The binder covers a largely hydrophobic patch of loops and short helices, edged with charged side chains, on the palmitoyl-protein thioesterase ABHD10 from Chloroflexota.

Target sequence: MAKCNLIFIHGLQSSSQGDKATLLRGLYPEILTPDFSGNLEARLAQLDRIIADRRDWIIIGSSLGGLMATLTACQHPERIKKLVLLAPALVWPDFVENPPAPVNVPVVIYHGEGDTVVPIEIARTLAQKVFTNLEFHAVEDDHGLYKTAHALDWASTIEGLGGWVEGLHGL

Starting minibinder, 81 residues: SFADLAEEYIEKMIKYVKERNGDDKELIEKVRKYKDFIVEFAEEAYEENPDEEKAEKRLSRYLDIILEIFKDIVEKRKKKN

A model of the two together, with the target as the first chain:
């Protein structure tokens, strides 16, 4: 069985000690949960160093980390096996003003219908323009997606094996 | 101010909805919630670009793009009626 490189990228005001990073380390002890700091350019440089020339990355990204994952996959699609994005901040000005060319990397997105930080209708439209292999799940949750993250079948979401759940409902 | 600019764009969005979809209350209520997003985003953008004139010009350009995306959303919603 080929080993995949699994990484979680936290959002702007979070860290490796945040709720979702802690949850994922509990589920996948080998997952990388680095700390990112600085502006978007600095964070992307940090991510580039971690990704390096390795392949078969599965990137889980939340909010700003979702944008970072998107930009990385658009730049190095051959290194990325799959993206799992939680309320990705695709409304970020740099992305909206200068969108990258579309990419066919498999992407699964979960986005809260009650998200007041990143409006879901705009996020869906931006995601559909950049991702040509997209599963978009609107769920009953807010921007944090804490209820969704704790209810999600992570094995099915990451591996895409037999356990697919289309349209994850709120509990 | 940035809040005034945000309100201006919110009113443009609401006007567009009313002209194209009539009194679509659900969509209009979603648009009003976007105001807080825009204001918070504008304030963070200023921390990166302290030149107020440049920050307002960038915010206006960004909001123009968002408005065009919103118009596409409205047109798709109309087709699904």
């Amino acid at each position: 069985m080929a080993k995949c490189n699994l990484i979680f990228i936290h959002g702007l005001q979070s860290s490796s000690q945040g709720d979702k990073a802690t949850l994922l380390r509990g589920l996948y002890p080998e997952i990388l949960t680095p700390d990112f700091s600085g502006n978007l350019e600095a964070r992307l440089a940090q991510l580039d160093r971690i990704i390096a020339d390795r392949r078969d990355w599965i990137i889980i990204g939340s909010s700003l980390g979702g944008l970072m994952a998107t930009l990385t996959a658009c730049q190095h699609p051959e290194r990325i096996k799959k993206l799992v994005l939680l309320a990705p901040a695709l409304v970020w000005p740099d992305f909206v003003e200068n969108p990258p060319a579309p990419v066919n990397v498999p992407v699964v997105i979960y986005h809260g219908e009650g998200d007041t930080v990143v409006p879901i209708e705009i996020a869906r439209t931006l995601a559909q323009k950049v991702f040509t292999n997209l599963e978009f799940h609107a769920v009953e949750d807010d921007h944090g997606l804490y209820k969704t993250a704790h209810a999600l079948d992570w094995a099915s979401t990451i591996e895409g094996l037999g356990g697919w759940v289309e349209g994850l409902h709120g509990l | 101010s940035f809040a005034d600019l945000a309100e201006e764009y919110i009113e443009k969005m609401i006007k567009y909805v009313k002209e194209r979809n009539g009194d679509d209350k659900e969509l209009i209520e979603k648009v009003r919630k976007y105001k807080d997003f825009i204001v918070e985003f504008a304030e963070e953008a200023y921390e990166e670009n302290p030149d107020e004139e440049k920050a307002e010009k960038r915010l206006s350009r960004y909001l123009d793009i968002i408005l065009e995306i919103f118009k596409d959303i409205v047109e798709k919603r109309k087709k699904k009626n």

The binder's second helix lays aromatic rings on this patch, while its third contributes isoleucines, a tyrosine and an arginine. All structures here are predicted, and each outcome is computed from their interfaces rather than measured. Every candidate is compared with the template it is made from, the best design so far.

## Position 10

What does changing isoleucine 10 to valine in helix 1 do?

Result: It is predicted to be harmless, and the template stays. Neither side chain makes steady contact with the target.

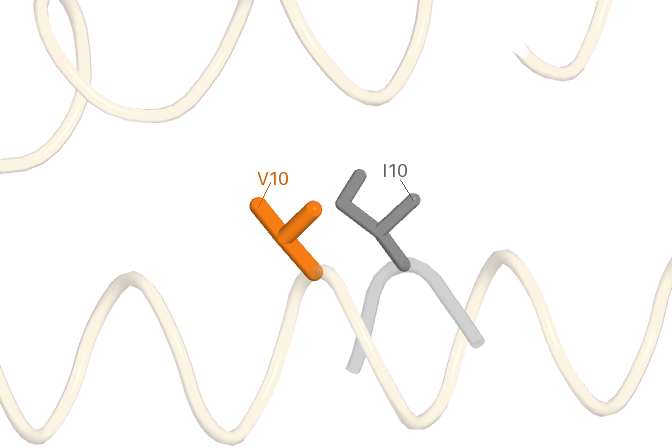
Isoleucine 10 (gray) to valine (orange), with no target residue (blue in close-ups) near enough to draw. Throughout, dashed lines are the polar contacts of just the one model drawn; the text follows the consensus of the predictions, so the two can differ.

## Positions 30 and 58

How does lysine 30 to glutamine fare alongside arginine 58 to methionine?

Result: The candidate scores below the template. In helix 3, Arg58 forms salt bridges with target Asp94 and Glu97, whereas neutral methionine only brushes Glu97. In helix 2, Gln30 just grazes target Pro119. The lost charge pairing is the likelier cause, though neither change is tested alone.

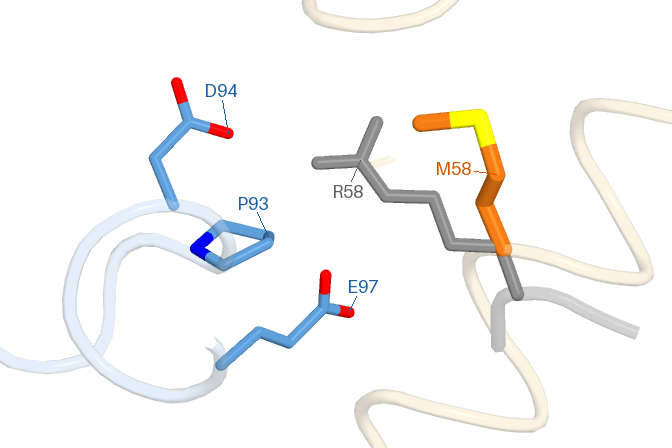
Arginine 58 to methionine, beside target Pro93, Asp94 and Glu97.

## Position 37

What follows from phenylalanine 37 to leucine in helix 2?

Result: The calculation has no clear preference, so Phe37 stays. The ring rests on target Val91, Val117 and Pro119, while leucine meets Thr116 and Val117. Binder Ile65 also leaves target Glu97. A smaller hydrophobic side chain apparently serves this loop surface about equally well.

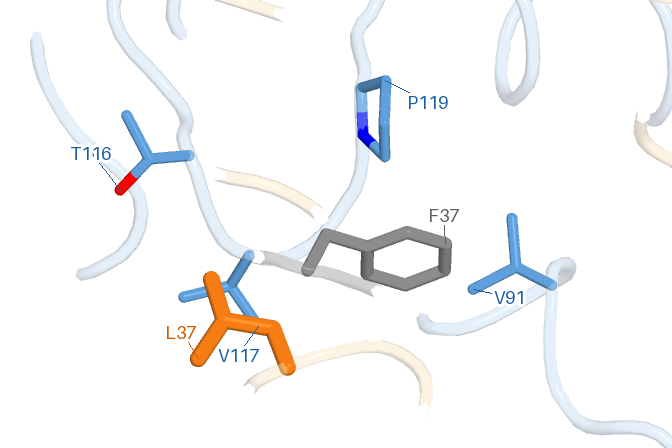
Phenylalanine 37 to leucine, among target Val91, Thr116, Val117 and Pro119.

## Position 62

What about tyrosine 62 to methionine in helix 3?

Result: The modelled interaction holds level, and the template is retained. Methionine gives up the hydrogen bond to the backbone of target Val91 but lies against Pro93, Val96 and Glu97. Binder Arg58 loses its bridge to Glu97. Packing by the flexible side chain may offset these losses.

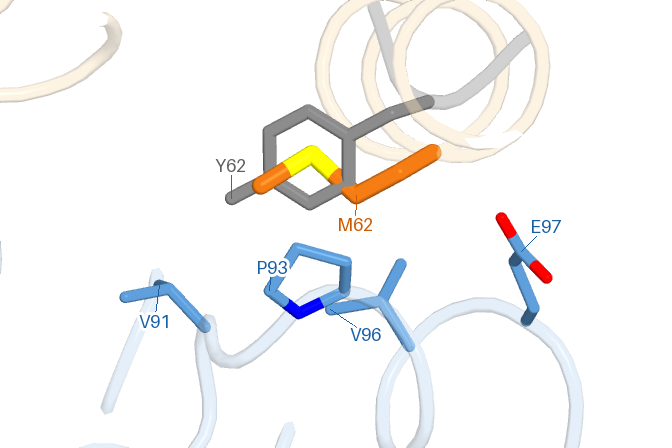
Tyrosine 62 to methionine, with target Val91, Pro93, Val96 and Glu97.

## Position 44

How does glutamate 44 to arginine in helix 2 compare?

Result: It is predicted to be helpful and enters the template. Glutamate only skims target Leu12 and Gln13, whereas arginine settles against Leu12 and Trp92. Its longer chain and flat, positive tip probably suit these aliphatic and aromatic neighbors better.

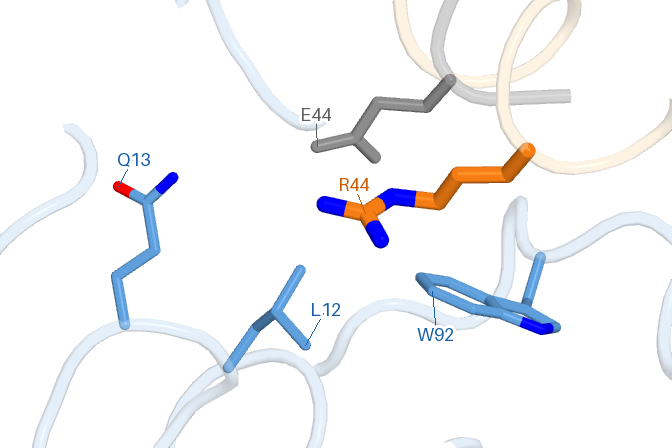
Glutamate 44 to arginine, near target Leu12, Gln13 and Trp92.

## Positions 30 and 58 again

What happens with lysine 30 to alanine plus arginine 58 to glutamate?

Result: The modelled interaction gets much weaker. In the current template, Lys30 forms a salt bridge with target Glu121, and Arg58 with Asp94 and Glu97. All these vanish, although binder Arg61 now pairs with Glu97. Placing glutamate beside target acids plausibly adds repulsion, but each change's share is unknown.

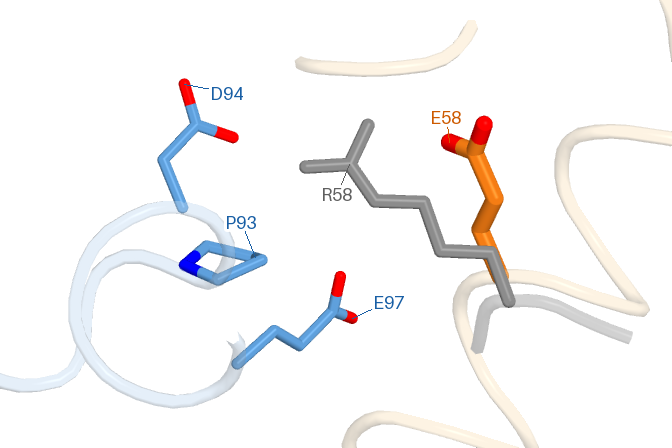
Arginine 58 to glutamate, beside target Pro93, Asp94 and Glu97.

## Position 37 again

Where does phenylalanine 37 to arginine leave the design?

Result: This candidate scores far below the template. Arginine keeps target Val117 but loses Val91 and Pro119. Binder Lys30 also loses its bridge to target Glu121, and binder Arg58 its packing against Glu97. Since leucine is tolerated, the trouble is probably a charge on a nonpolar surface.

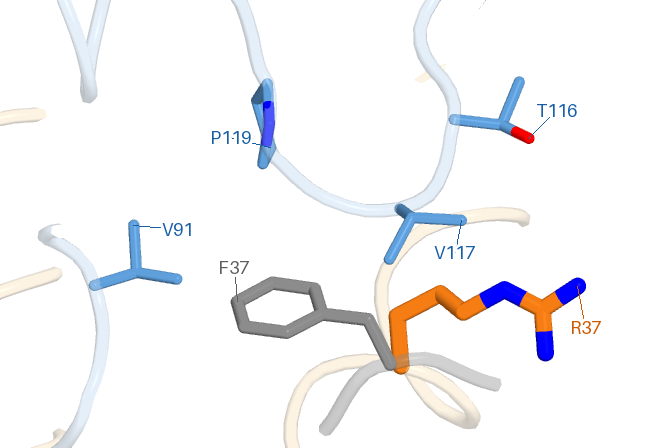
Phenylalanine 37 to arginine, among target Val91, Thr116, Val117 and Pro119.

## Position 40

What is the effect of glutamate 40 to asparagine in helix 2?

Result: The calculation favors it, and Asn40 is carried forward. The change removes a negative charge, but neither residue touches the target consistently, so the contacts do not explain the gain.

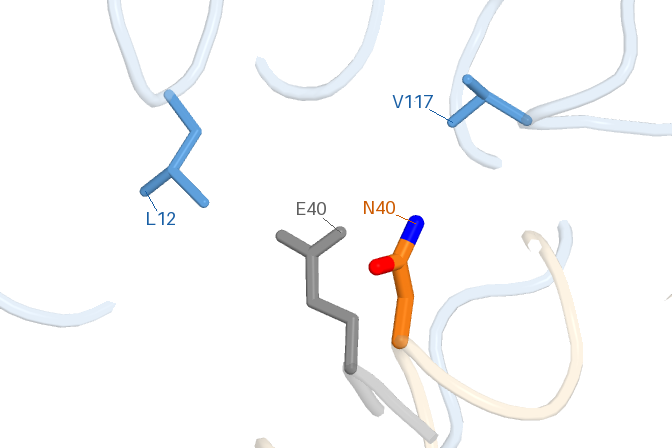
Glutamate 40 to asparagine, with target Leu12 and Val117.

## Positions 62 and 73

How do tyrosine 62 to tryptophan and isoleucine 73 to valine, both in helix 3, fare together?

Result: The modelled interaction gets stronger, and both join the template. Trp62 keeps the hydrogen bond to target Val91's backbone and the contact with Pro93, but leaves Val96. The shorter Val73 retains target Glu121 while losing Ile122 and Thr125.

Elsewhere, binder Leu27 and Lys30 gain packing against target Glu121, and binder Ile66 shifts from Val96 to Val91. The gain may reflect this wider resettling, and neither change can be credited alone.

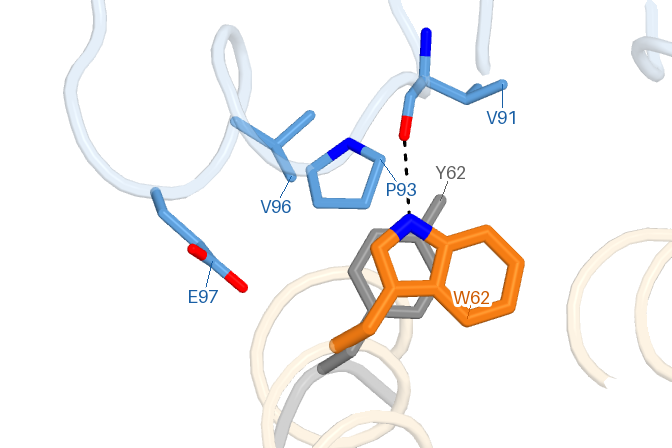
Tyrosine 62 to tryptophan, with target Val91, Pro93, Val96 and Glu97.

## Positions 34 and 43

What comes of tyrosine 34 to phenylalanine with glutamate 43 to arginine, both in helix 2?

Result: The pair is strongly disfavored by the calculation. Lacking the hydroxyl, Phe34 loses the hydrogen bond to target Glu121, and it trades Ile122 for Val117 while keeping Pro119. Binder Leu27 and Lys30 stop packing against Glu121, and binder Arg44 leaves Trp92. Position 43 has no lasting contact either way, which suggests, without proving, that the hydroxyl matters.

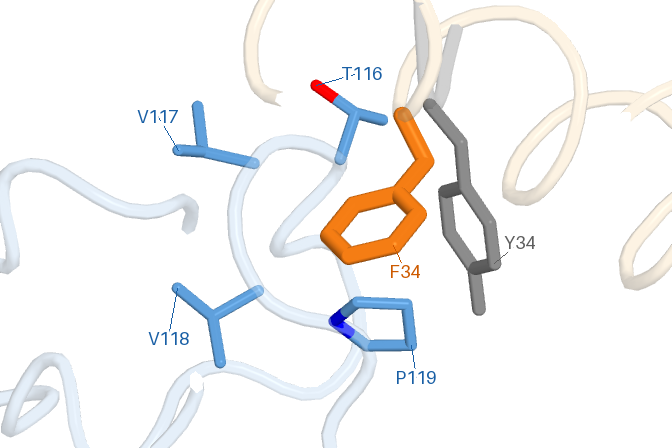
Tyrosine 34 to phenylalanine, with the old binder overlaid on the new pose, near target Thr116, Val117, Val118 and Pro119.

## Position 41

And phenylalanine 41 to methionine in helix 2?

Result: The candidate scores level with the template, which stays. Both side chains lean on target Pro93, so a ring seems unnecessary for that contact. Gains and losses in packing elsewhere may roughly cancel.

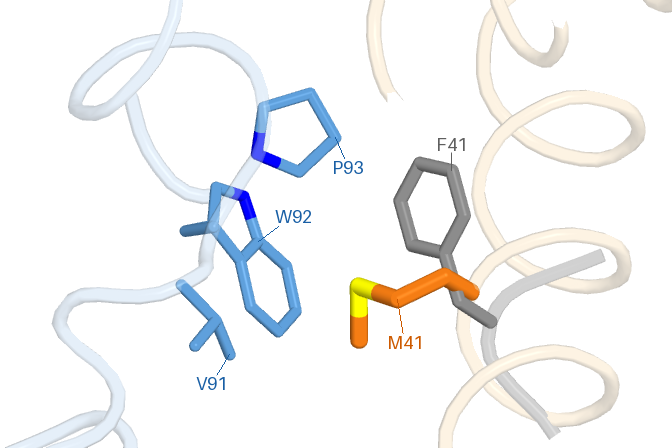
Phenylalanine 41 to methionine, beside target Val91, Trp92 and Pro93.

## Positions 69 and 76

What do isoleucine 69 to valine and lysine 76 to arginine do in helix 3?

Result: Together they are predicted to be harmless, but are not adopted. Valine loses target Val96 yet still reaches Thr125 and Leu126, and arginine preserves the hydrogen bond to target Gln128. Each position keeps its chemical character, which likely explains the tolerance.

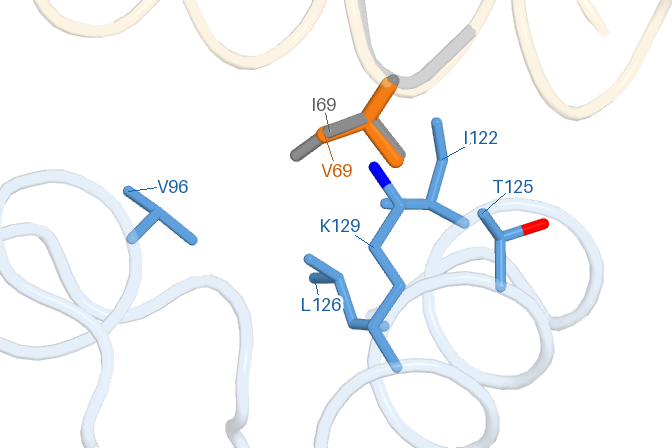
Isoleucine 69 to valine, among target Val96, Ile122, Thr125, Leu126 and Lys129.

## Position 61

How does arginine 61 to tyrosine in helix 3 perform?

Result: The modelled interaction is essentially unchanged, as is the template. Tyrosine lies against target Glu97, which arginine scarcely reaches, but the added contact brings no evident benefit.

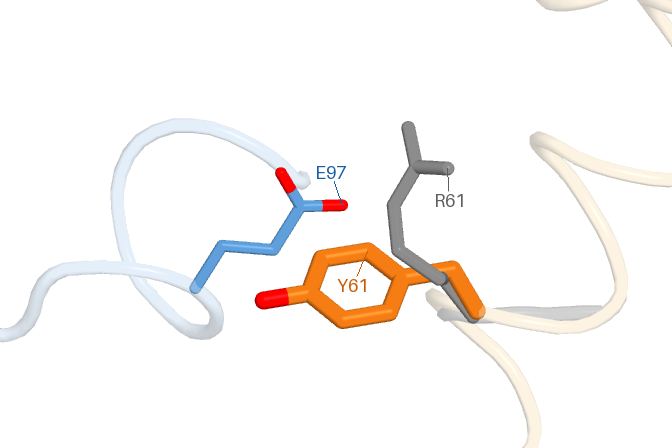
Arginine 61 to tyrosine, next to target Glu97.

## Positions 41 and 44

What if phenylalanine 41 to tyrosine accompanies arginine 44 to lysine?

Result: The combination is predicted to be harmful. Tyr41 adds target Trp92 to its Pro93 contact, while Lys44 keeps Trp92 but loses Leu12. Lysine's shorter reach or the new hydroxyl near nonpolar groups could be responsible.

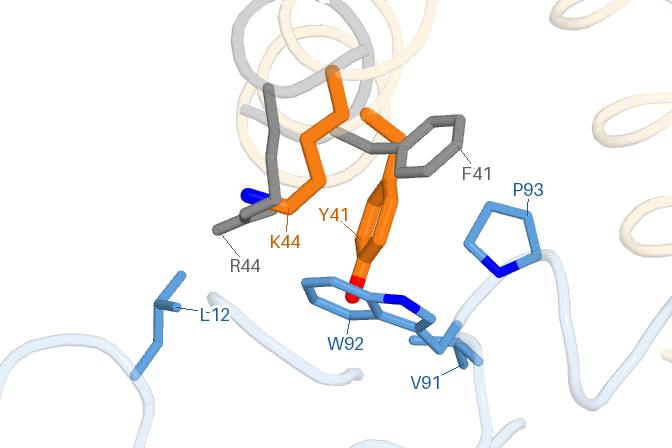
Phenylalanine 41 to tyrosine and arginine 44 to lysine, with target Leu12, Val91, Trp92 and Pro93.

## Back to position 37

What does phenylalanine 37 to tryptophan bring?

Result: It scores below the template. Tryptophan keeps target Val91 and Pro119 and exchanges Ile122 for Val117, hydrogen bonding to that residue's backbone. Binder Leu27 and Ile66 lose contacts while Trp62, Ile69 and Phe70 gain others. The larger ring may disturb the overall fit, though the contacts give no clear cause.

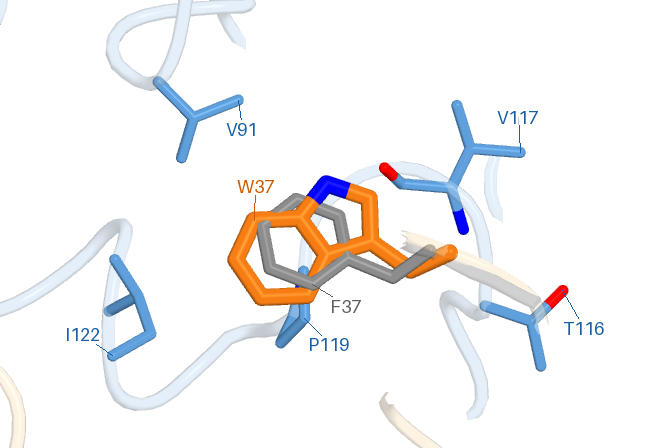
Phenylalanine 37 to tryptophan, among target Val91, Thr116, Val117, Pro119 and Ile122.

## The best design

The best candidate combines glutamate 40 to asparagine, glutamate 44 to arginine, tyrosine 62 to tryptophan and isoleucine 73 to valine. It scores far above the start, with a confidently predicted interface.

Final sequence: SFADLAEEYIEKMIKYVKERNGDDKELIEKVRKYKDFIVNFAERAYEENPDEEKAEKRLSRWLDIILEIFKDVVEKRKKKN

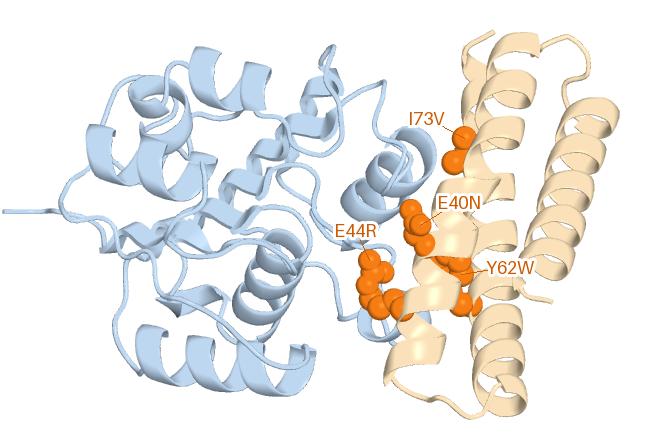
The final complex, with the target pale blue, the binder pale orange and side chains that differ from the start as orange spheres.

## What does this target want?

The predictions favor a hydrophobic center, with binder positions 37, 41, 62, 65, 66 and 69 covering target Val91, Pro93, Val96, Pro119, Ile122 and Leu126. Phenylalanine or leucine suits position 37, and phenylalanine or methionine suits 41. Tryptophan at 62 is favored when paired with valine at 73.

Around that center, they favor binder Arg44 against target Leu12 and Trp92, and Asn40 for reasons unclear. Paired changes also point to keeping Lys30 and Tyr34 near target Glu121, and Arg58 near target Asp94 and Glu97.

The calculations argue against arginine or tryptophan at 37, Phe34 with Arg43, Tyr41 with Lys44, and removing the positive charges at 30 and 58 that face the target's acidic rim.